# Substitutions in a nanobody against a Ner DNA-binding protein

The target is the Ner winged helix-turn-helix DNA-binding domain-containing protein from Acetobacteraceae.

Target sequence: MAQKPMGMHPEDIKAALRKMFGSLAAFSVMIGRDSRAVSKTIATPGYSVPIEREIAKALKVAVKAIWPDRYHSDGTPVSFVVPRIPTALRGSAHRQNEVAA

Starting nanobody, numbered sequentially along the chain: QVQLVESGGGLVQAGGSLRLSCAASGFTSTSKVMHWYRQAPGKEREWVAAIDVDDGSTHYADSVKGRFTISRDNAKNTVYLQMNSLKPEDTAVYYCNVSVMTRILDFRNYWGQGTQVTVSA

Backbone model:
Amino acid sequence: MAQKPMGMHPEDIKAALRKMFGSLAAFSVMIGRDSRAVSKTIATPGYSVPIEREIAKALKVAVKAIWPDRYHSDGTPVSFVVPRIPTALRGSAHRQNEVAA
Amino acid sequence: QVQLVESGGGLVQAGGSLRLSCAASGFTSTSKVMHWYRQAPGKEREWVAAIDVDDGSTHYADSVKGRFTISRDNAKNTVYLQMNSLKPEDTAVYYCNVSVMTRILDFRNYWGQGTQVTVSA
């Protein structure tokens, strides 16, 4: 049985991006986002799947290889759910996990 | 190839201090972030601290902030973890780690064999 892949530690991701682009803020602006957006994406699972993909593209690593816990085995992103969904969200109850940090 | 060797573990009473060392050799990569992890019996390995050996920036897990200090001596290719105000909860095997981007689409992780830290109440 293969061991669960570890992914990239946030500090490894940040160090690689800083070396390529000078800062996380510079990379955020380069991809057309708020200057803190890349930093928030690294820290907070589910903050932005599109930004996760931009980071993966920049590092030339598959997005699931960077964040194995943020993606299902088929490569689709994990849904992040508030633990209590208000009853105003009728139909079937949907639960989205807060990504463990 | 990179080899990592930890030392400096031991038995210490709560409130005491220890300094761990991680000597790196096999210099195939010039830029890296060096990490300390720890693993207590029956628990998952936990990240503790990191230092970017190029710019000296440091990062800590919340559980050790203010008590542990990571530092480097680049001339000796050695990273240190100064552990102060130790608690029984800090008891674990401490591992040094570096992840190196080898080629497109891959990371390679290098781990030391670990050094035991035991903090008695």

Nothing here is measured experimentally: all structures and binding effects are computational predictions.

## Variant 1

Q: Binder Ser99, in CDR3, grazes target Asp12. What does Ser99 to Tyr do?

A: Predicted affinity falls sharply, and the binder cannot be placed reliably. A large ring probably does not fit the space beside Asp12.

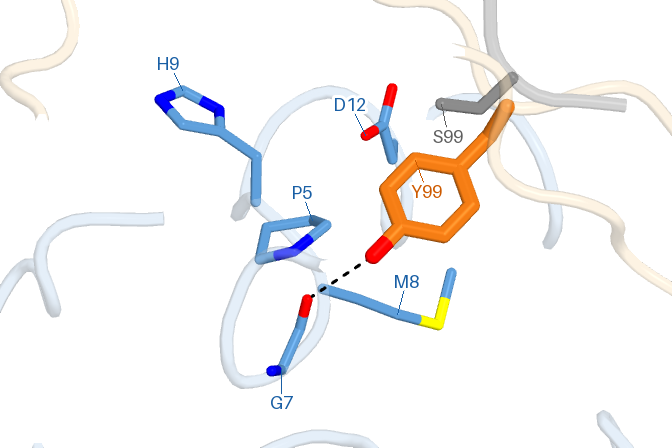
Ser99 to Tyr, with the old side chain gray, the new one orange and target residues, including Met8, His9 and Asp12, blue. Each close-up shows one of several predicted models, with close polar atoms joined by dashes; the text counts only contacts that most of the models share.

## Variant 2

Q: Binder His59, in CDR2, lies against target Glu11 and hydrogen-bonds to it. How does His59 to Asp fare?

A: The modelled interaction gets much weaker, with no dependable binding arrangement. Aspartate likely replaces a hydrogen bond with repulsion between two negative charges.

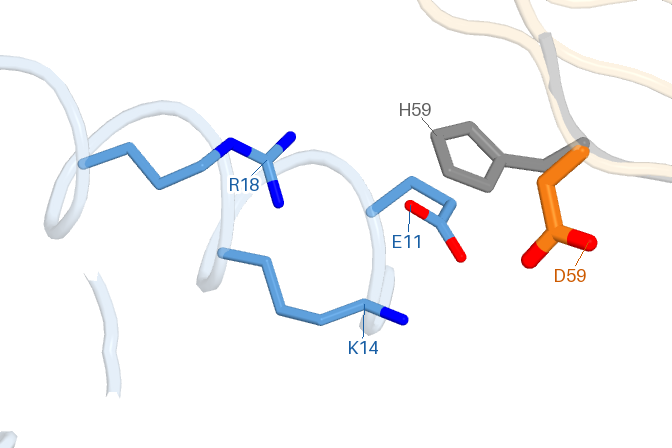
His59 to Asp, overlaid on the parent's pose, near target Glu11, Lys14 and Arg18.

## Variant 3

Q: Binder Ser31 (CDR1) brushes target Lys19, and Phe107 (CDR3) rests on target Met8. What follows from Ser31 to Asn with Phe107 to Leu?

A: Computed binding stays about level, and neither is kept. Asn31 has no lasting contact, while Leu107 meets target Gly7 and Met8, suggesting that leucine can cover this nonpolar patch too.

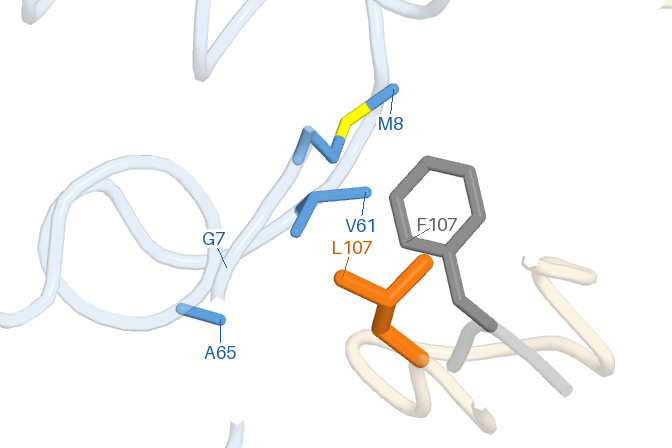
Phe107 to Leu beside target Gly7, Met8, Val61 and Ala65.

## Variant 4

Q: Binder His35 (CDR1) contacts target His9 and hydrogen-bonds to target Asp12, while Ser57 (CDR2) has no regular partner. What about His35 to Ala with Ser57 to Tyr?

A: This variant is far less likely to bind, by the model, and its placement is uncertain. Losing the histidine's contacts is a plausible cause, though the tyrosine may contribute.

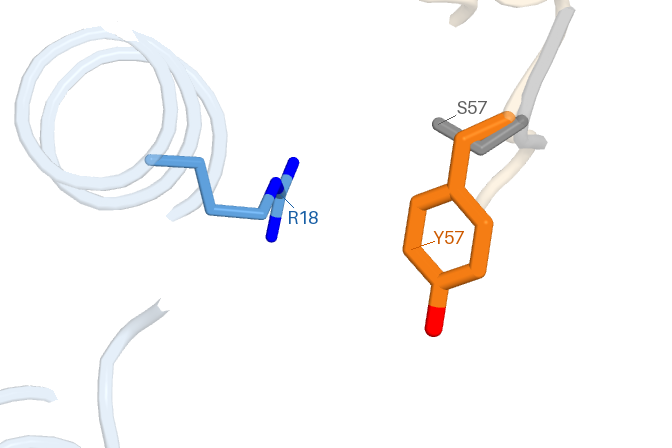
Ser57 to Tyr, overlaid on the parent's pose, near target Arg18.

## Variant 5

Q: In the binder's CDR3, Ser99 grazes target Asp12, Ile104 grazes target Lys60, and Arg108 has no stable contact. What do Ser99 to Asn, Ile104 to Pro and Arg108 to Glu do?

A: Predicted affinity hardly moves, so the parent stays. Asn99 now touches and hydrogen-bonds to Asp12, while contacts at the other two positions are unchanged. An added hydrogen bond need not bring a net gain.

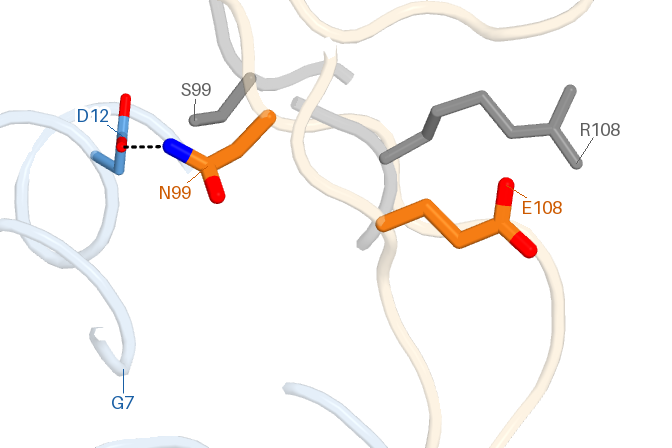
Ser99 to Asn and Arg108 to Glu, with target Gly7 and Asp12.

## Variant 6

Q: Binder Ser31 lightly touches target Lys19, and binder Ser57 has no steady partner. How does Ser31 to Phe with Ser57 to Asp fare?

A: Computed binding goes down steeply, and no convincing complex emerges. The serines' sparse contacts do not explain this, and neither substitution can be singled out.

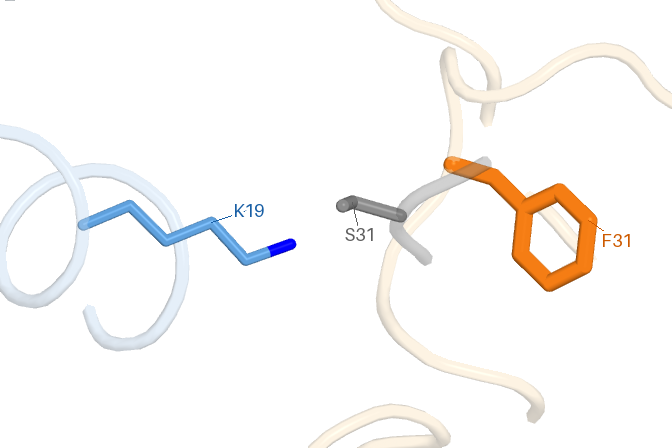
Ser31 to Phe, overlaid on the parent's pose, near target Lys19.

## Variant 7

Q: Binder Lys32 (CDR1) skims target Lys19, and Met101 (CDR3) lies against target Val61. What follows from Lys32 to Gln with Met101 to Leu?

A: The modelled interface improves, and this variant becomes the parent. Gln32 settles against Lys19, Leu101 contacts target Met8, and binder framework Tyr37 reaches target Met6. Relief of lysine-lysine repulsion, a better hydrophobic fit, or both may be responsible.

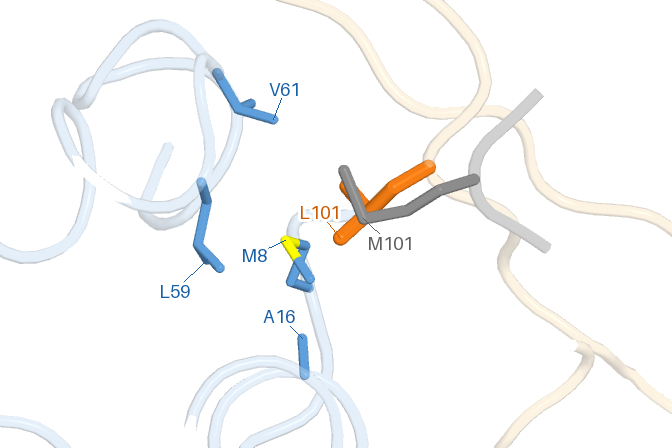
Met101 to Leu among target Met8, Ala16, Leu59 and Val61.

## Variant 8

Q: Binder Val33, in CDR1, rests against target Glu11. What does Val33 to Gly do?

A: The modelled interaction gets far weaker, leaving no reliable pose. Glycine removes the side chain and frees the backbone, which may open a gap and loosen CDR1.

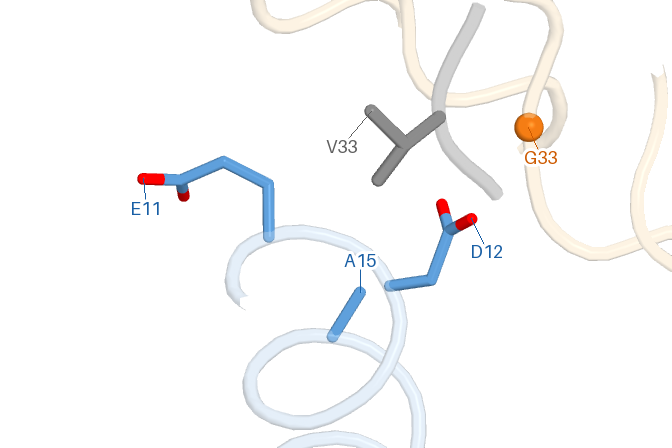
Val33 to Gly beside target Glu11, Asp12 and Ala15.

## Variant 9

Q: Binder Thr28 (CDR1) has no lasting contact, while Leu105 (CDR3) touches target Val61 and forms a backbone-to-backbone hydrogen bond with target Lys60. What about Thr28 to Gly with Leu105 to Gly?

A: Computed binding is essentially unchanged, and neither is kept. Gly28 stays unengaged, Gly105 only brushes Lys60 and Val61, and binder Tyr37 and Leu101 lose their target methionine contacts. The contacts do not explain why this costs so little.

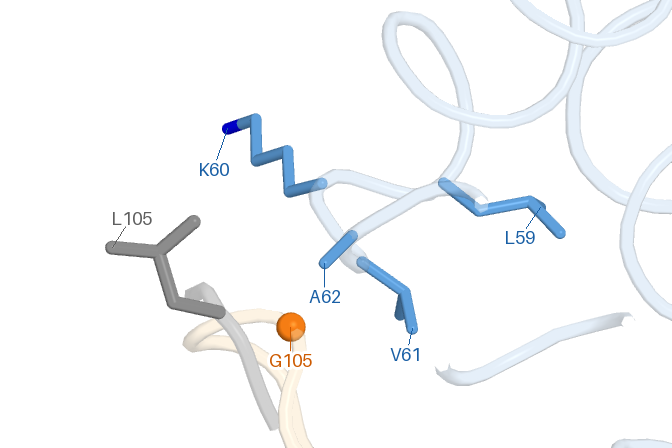
Leu105 to Gly beside target Leu59, Lys60, Val61 and Ala62.

## Variant 10

Q: Binder Arg103, in CDR3, just reaches target Lys60. How does Arg103 to Gly fare?

A: Predicted affinity rises, making this the parent. Gly103 still grazes Lys60, binder Val33 gains contact with target Asp12, and binder Leu105 leaves target Val61. Removing a positive charge near the lysine may help, as may letting the loop bend differently.

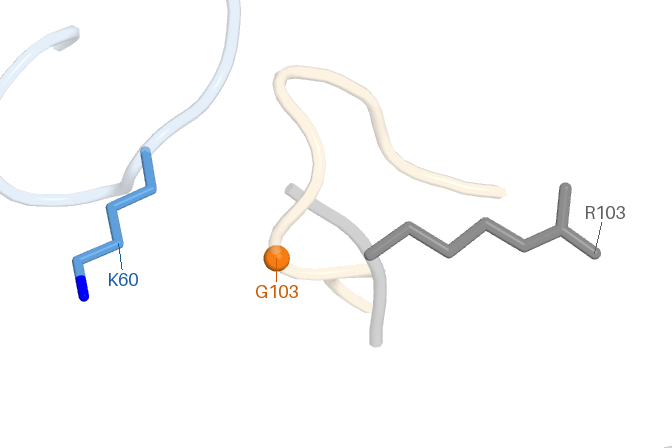
Arg103 to Gly near target Lys60.

## Variant 11

Q: In this parent, binder Ser99 hydrogen-bonds to target Asp12. What does Ser99 to Asn do alone?

A: The modelled interface deteriorates. Asn99 touches Asp12 without the hydrogen bond, a likely reason for the loss. It does form that bond in variant 5, so its effect seems to depend on the surrounding sequence.

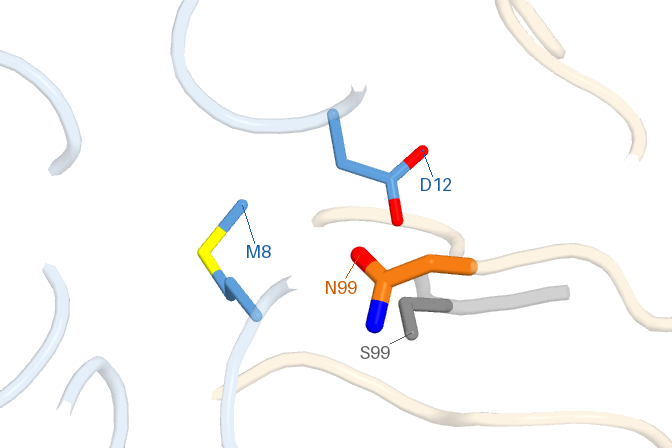
Ser99 to Asn beside target Met8 and Asp12.

## Variant 12

Q: Binder Val33 sits against target Asp12. What follows from Val33 to Ile?

A: Computed binding goes down, although Ile33 touches target Ala15 as well as Asp12. Together with the glycine result, this suggests a space sized for valine.

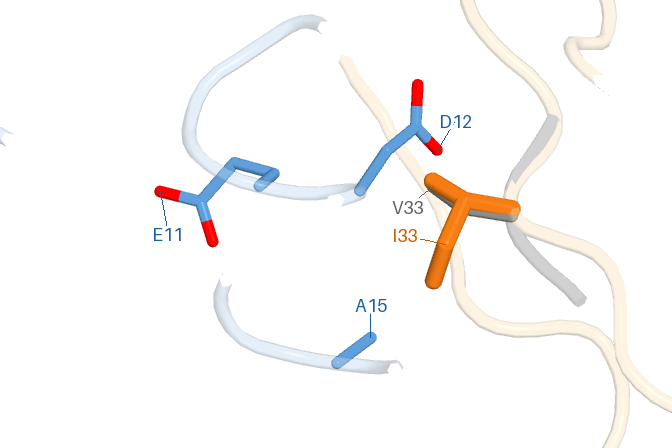
Val33 to Ile, with the parent overlaid on the new pose, near target Glu11, Asp12 and Ala15.

## Variant 13

Q: Binder Arg108 makes no persistent target contact. What about Arg108 to Glu alone?

A: Predicted affinity holds roughly steady, and the parent stays. Glu108 is also unengaged, though binder Val33 loses contact with target Asp12. As in variant 5, charge here appears to matter little.

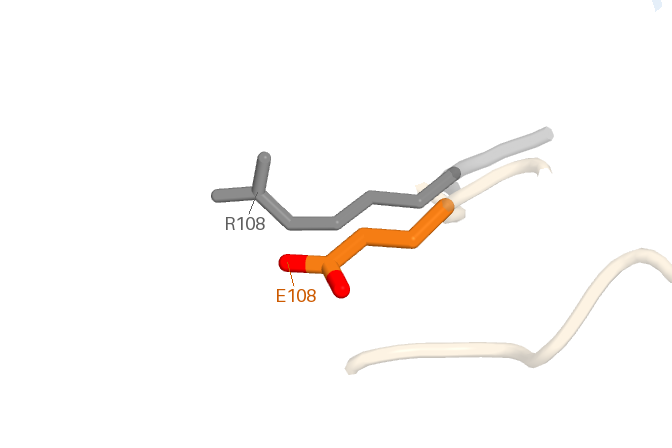
Arg108 to Glu, with no target residue close enough to draw.

## Variant 14

Q: Binder Gln32 has no stable contact in this parent, and Ser99 hydrogen-bonds to target Asp12. How does Gln32 to Glu with Ser99 to Arg fare?

A: By the model, binding becomes much less likely, with no trustworthy placement. Arginine could in principle pair with Asp12 but, like tyrosine, is probably too large here. Glu32 may share the blame.

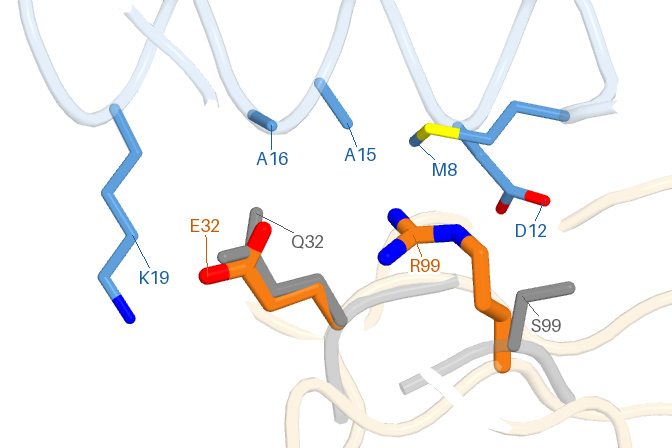
Ser99 to Arg and Gln32 to Glu, overlaid on the parent's pose, near target Met8, Asp12 and Lys19.

## Variant 15

Q: Binder Gln32 is unengaged, His35 touches target His9 and hydrogen-bonds to target Asp12, and Phe107 covers target Gly7, Met8, Val61 and Ala65. What do Gln32 to Tyr, His35 to Tyr and Phe107 to Trp do?

A: The modelled interface deteriorates severely, and the pose is unresolved. Larger rings may crowd the closely fitted positions 35 and 107, but the three effects cannot be separated.

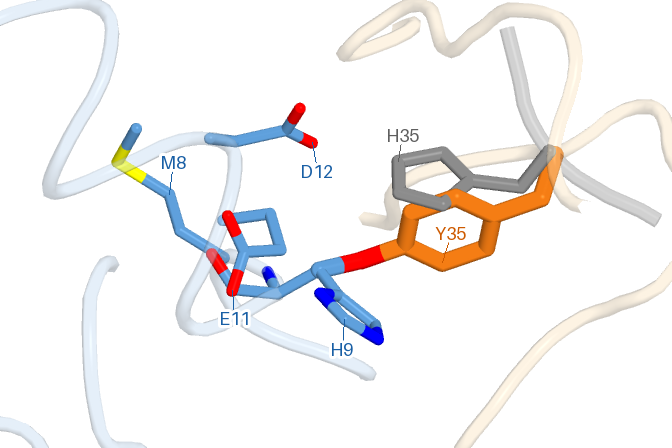
His35 to Tyr beside target Met8, His9, Glu11 and Asp12.

## Variant 16

Q: Binder Ile104 makes glancing contact with target Lys60. What follows from Ile104 to Val?

A: The modelled interaction is about as strong as before, and the parent stays. Val104 keeps the same light contact, so the missing methyl group probably contributes little.

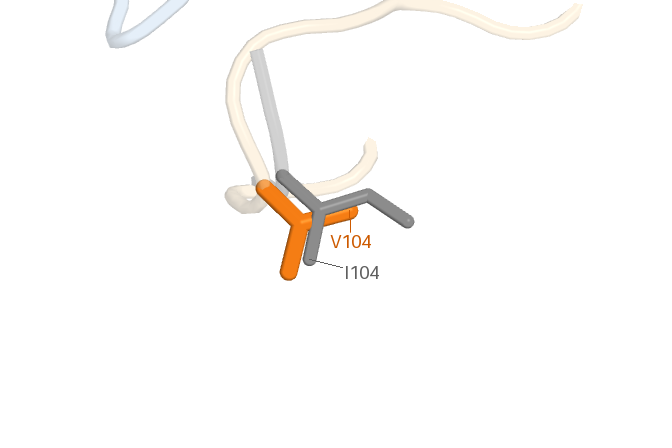
Ile104 to Val, with no target residue near enough to show.

## Variant 17

Q: Binder Ser31 and Val53 (CDR2) lack steady contacts, while Leu105 hydrogen-bonds backbone to backbone with target Lys60 and Ala62. What about Ser31 to Ile, Val53 to Phe and Leu105 to Gly?

A: Computed binding goes up, and all three are carried forward. Ile31 and Phe53 remain unengaged, Gly105 keeps only the Lys60 bond, and binder Val33 loses contact with target Asp12. These contacts do not account for the gain, and no single substitution can be credited.

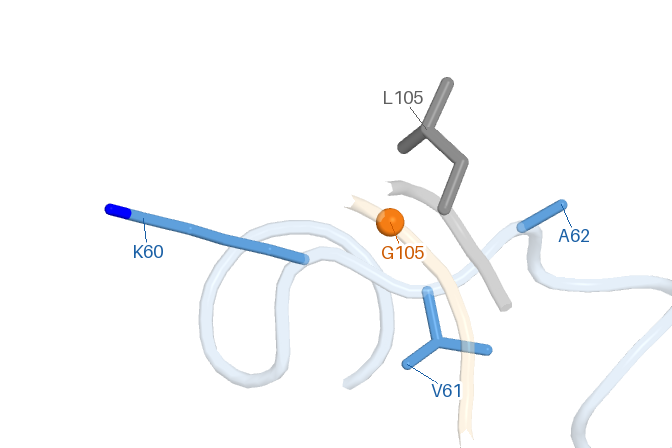
Leu105 to Gly beside target Lys60, Val61 and Ala62.

## Variant 18

Q: Binder Val33 contacts target Glu11, and Phe107 lies across target Gly7, Met8 and Ala65. How does Val33 to Phe with Phe107 to Ile fare?

A: Predicted affinity falls a long way, and no credible pose remains. Since even isoleucine is unfavorable at 33, phenylalanine probably overfills that space. Ile107 may also cover its patch poorly.

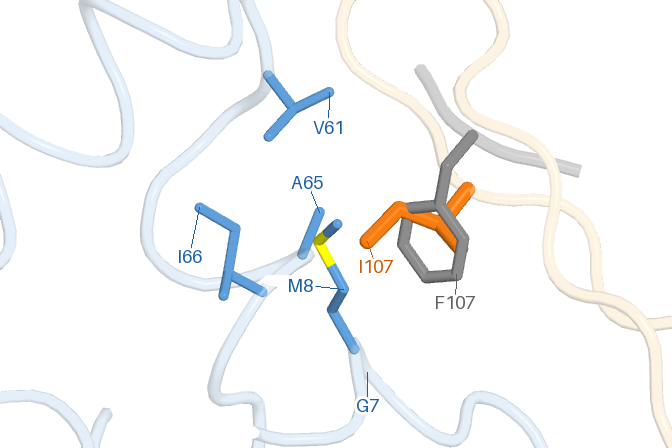
Phe107 to Ile among target Gly7, Met8, Val61, Ala65 and Ile66.

## Variant 19

Q: Binder Leu101 touches target Met8, Gly105 bonds to the backbone of target Lys60, and Phe107 covers target Gly7, Met8 and Ala65. What do Leu101 to Gln, Gly105 to Ala and Phe107 to Tyr do?

A: The modelled interaction gets much weaker. Yet Gln101 hydrogen-bonds to the target backbone at Leu59 and Lys60 and touches Val61, Ala105 keeps its backbone bond, and Tyr107 meets Met8 and Val61. Burying polar groups in a hydrophobic patch may cost more than the new bonds repay, though no substitution is isolated.

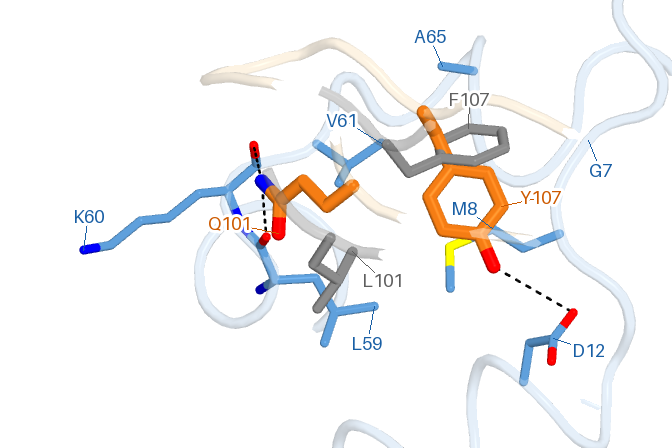
Phe107 to Tyr and Leu101 to Gln near target Met8, Leu59, Lys60 and Val61.

## The resulting design and what the target wants

The best design is variant 17, which carries Ser31 to Ile, Lys32 to Gln, Val53 to Phe, Met101 to Leu, Arg103 to Gly and Leu105 to Gly. Its predicted binding is far stronger than the starting nanobody's, though confidence in the modelled interface is moderate.

Final sequence: QVQLVESGGGLVQAGGSLRLSCAASGFTSTIQVMHWYRQAPGKEREWVAAIDFDDGSTHYADSVKGRFTISRDNAKNTVYLQMNSLKPEDTAVYYCNVSVLTGIGDFRNYWGQGTQVTVSA

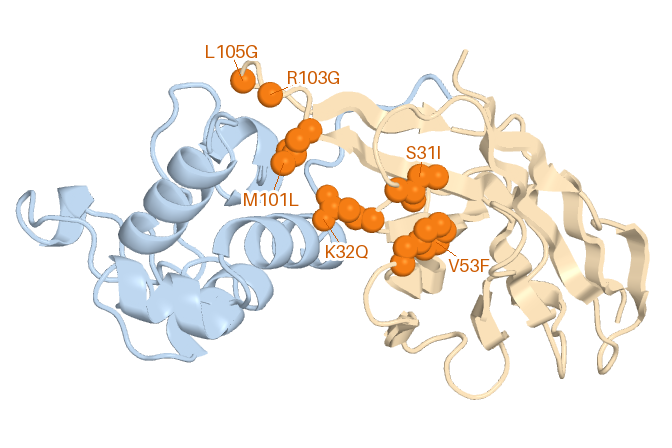
The whole final complex, with the target pale blue, the binder pale orange and side chains that differ from the start as orange spheres.

The predictions favor polar partners for target His9, Glu11 and Asp12, which hydrogen-bond to binder Trp47, His59 and His35, respectively. Nearby they favor compact side chains, with valine at binder position 33 and serine at 99. Binder Gln32 also bonds to the backbone of target Ala15, and binder Asp52, never varied, forms a salt bridge with target Arg18.

Around target Met8, the predictions favor hydrophobic residues, here binder Leu101 and Phe107, while framework Tyr37 and Trp111 rest on target Met6. Binder position 105 holds target Lys60 through its backbone, for which glycine suffices. Positions 104 and 108 tolerate the changes tried.

The computed results argue against bulk at binder positions 33 and 99, glycine at 33, and an acid at 59. More tentatively, they discourage replacing His35, adding polar groups at 101 and 107, and placing positive charges beside target Lys19 and Lys60.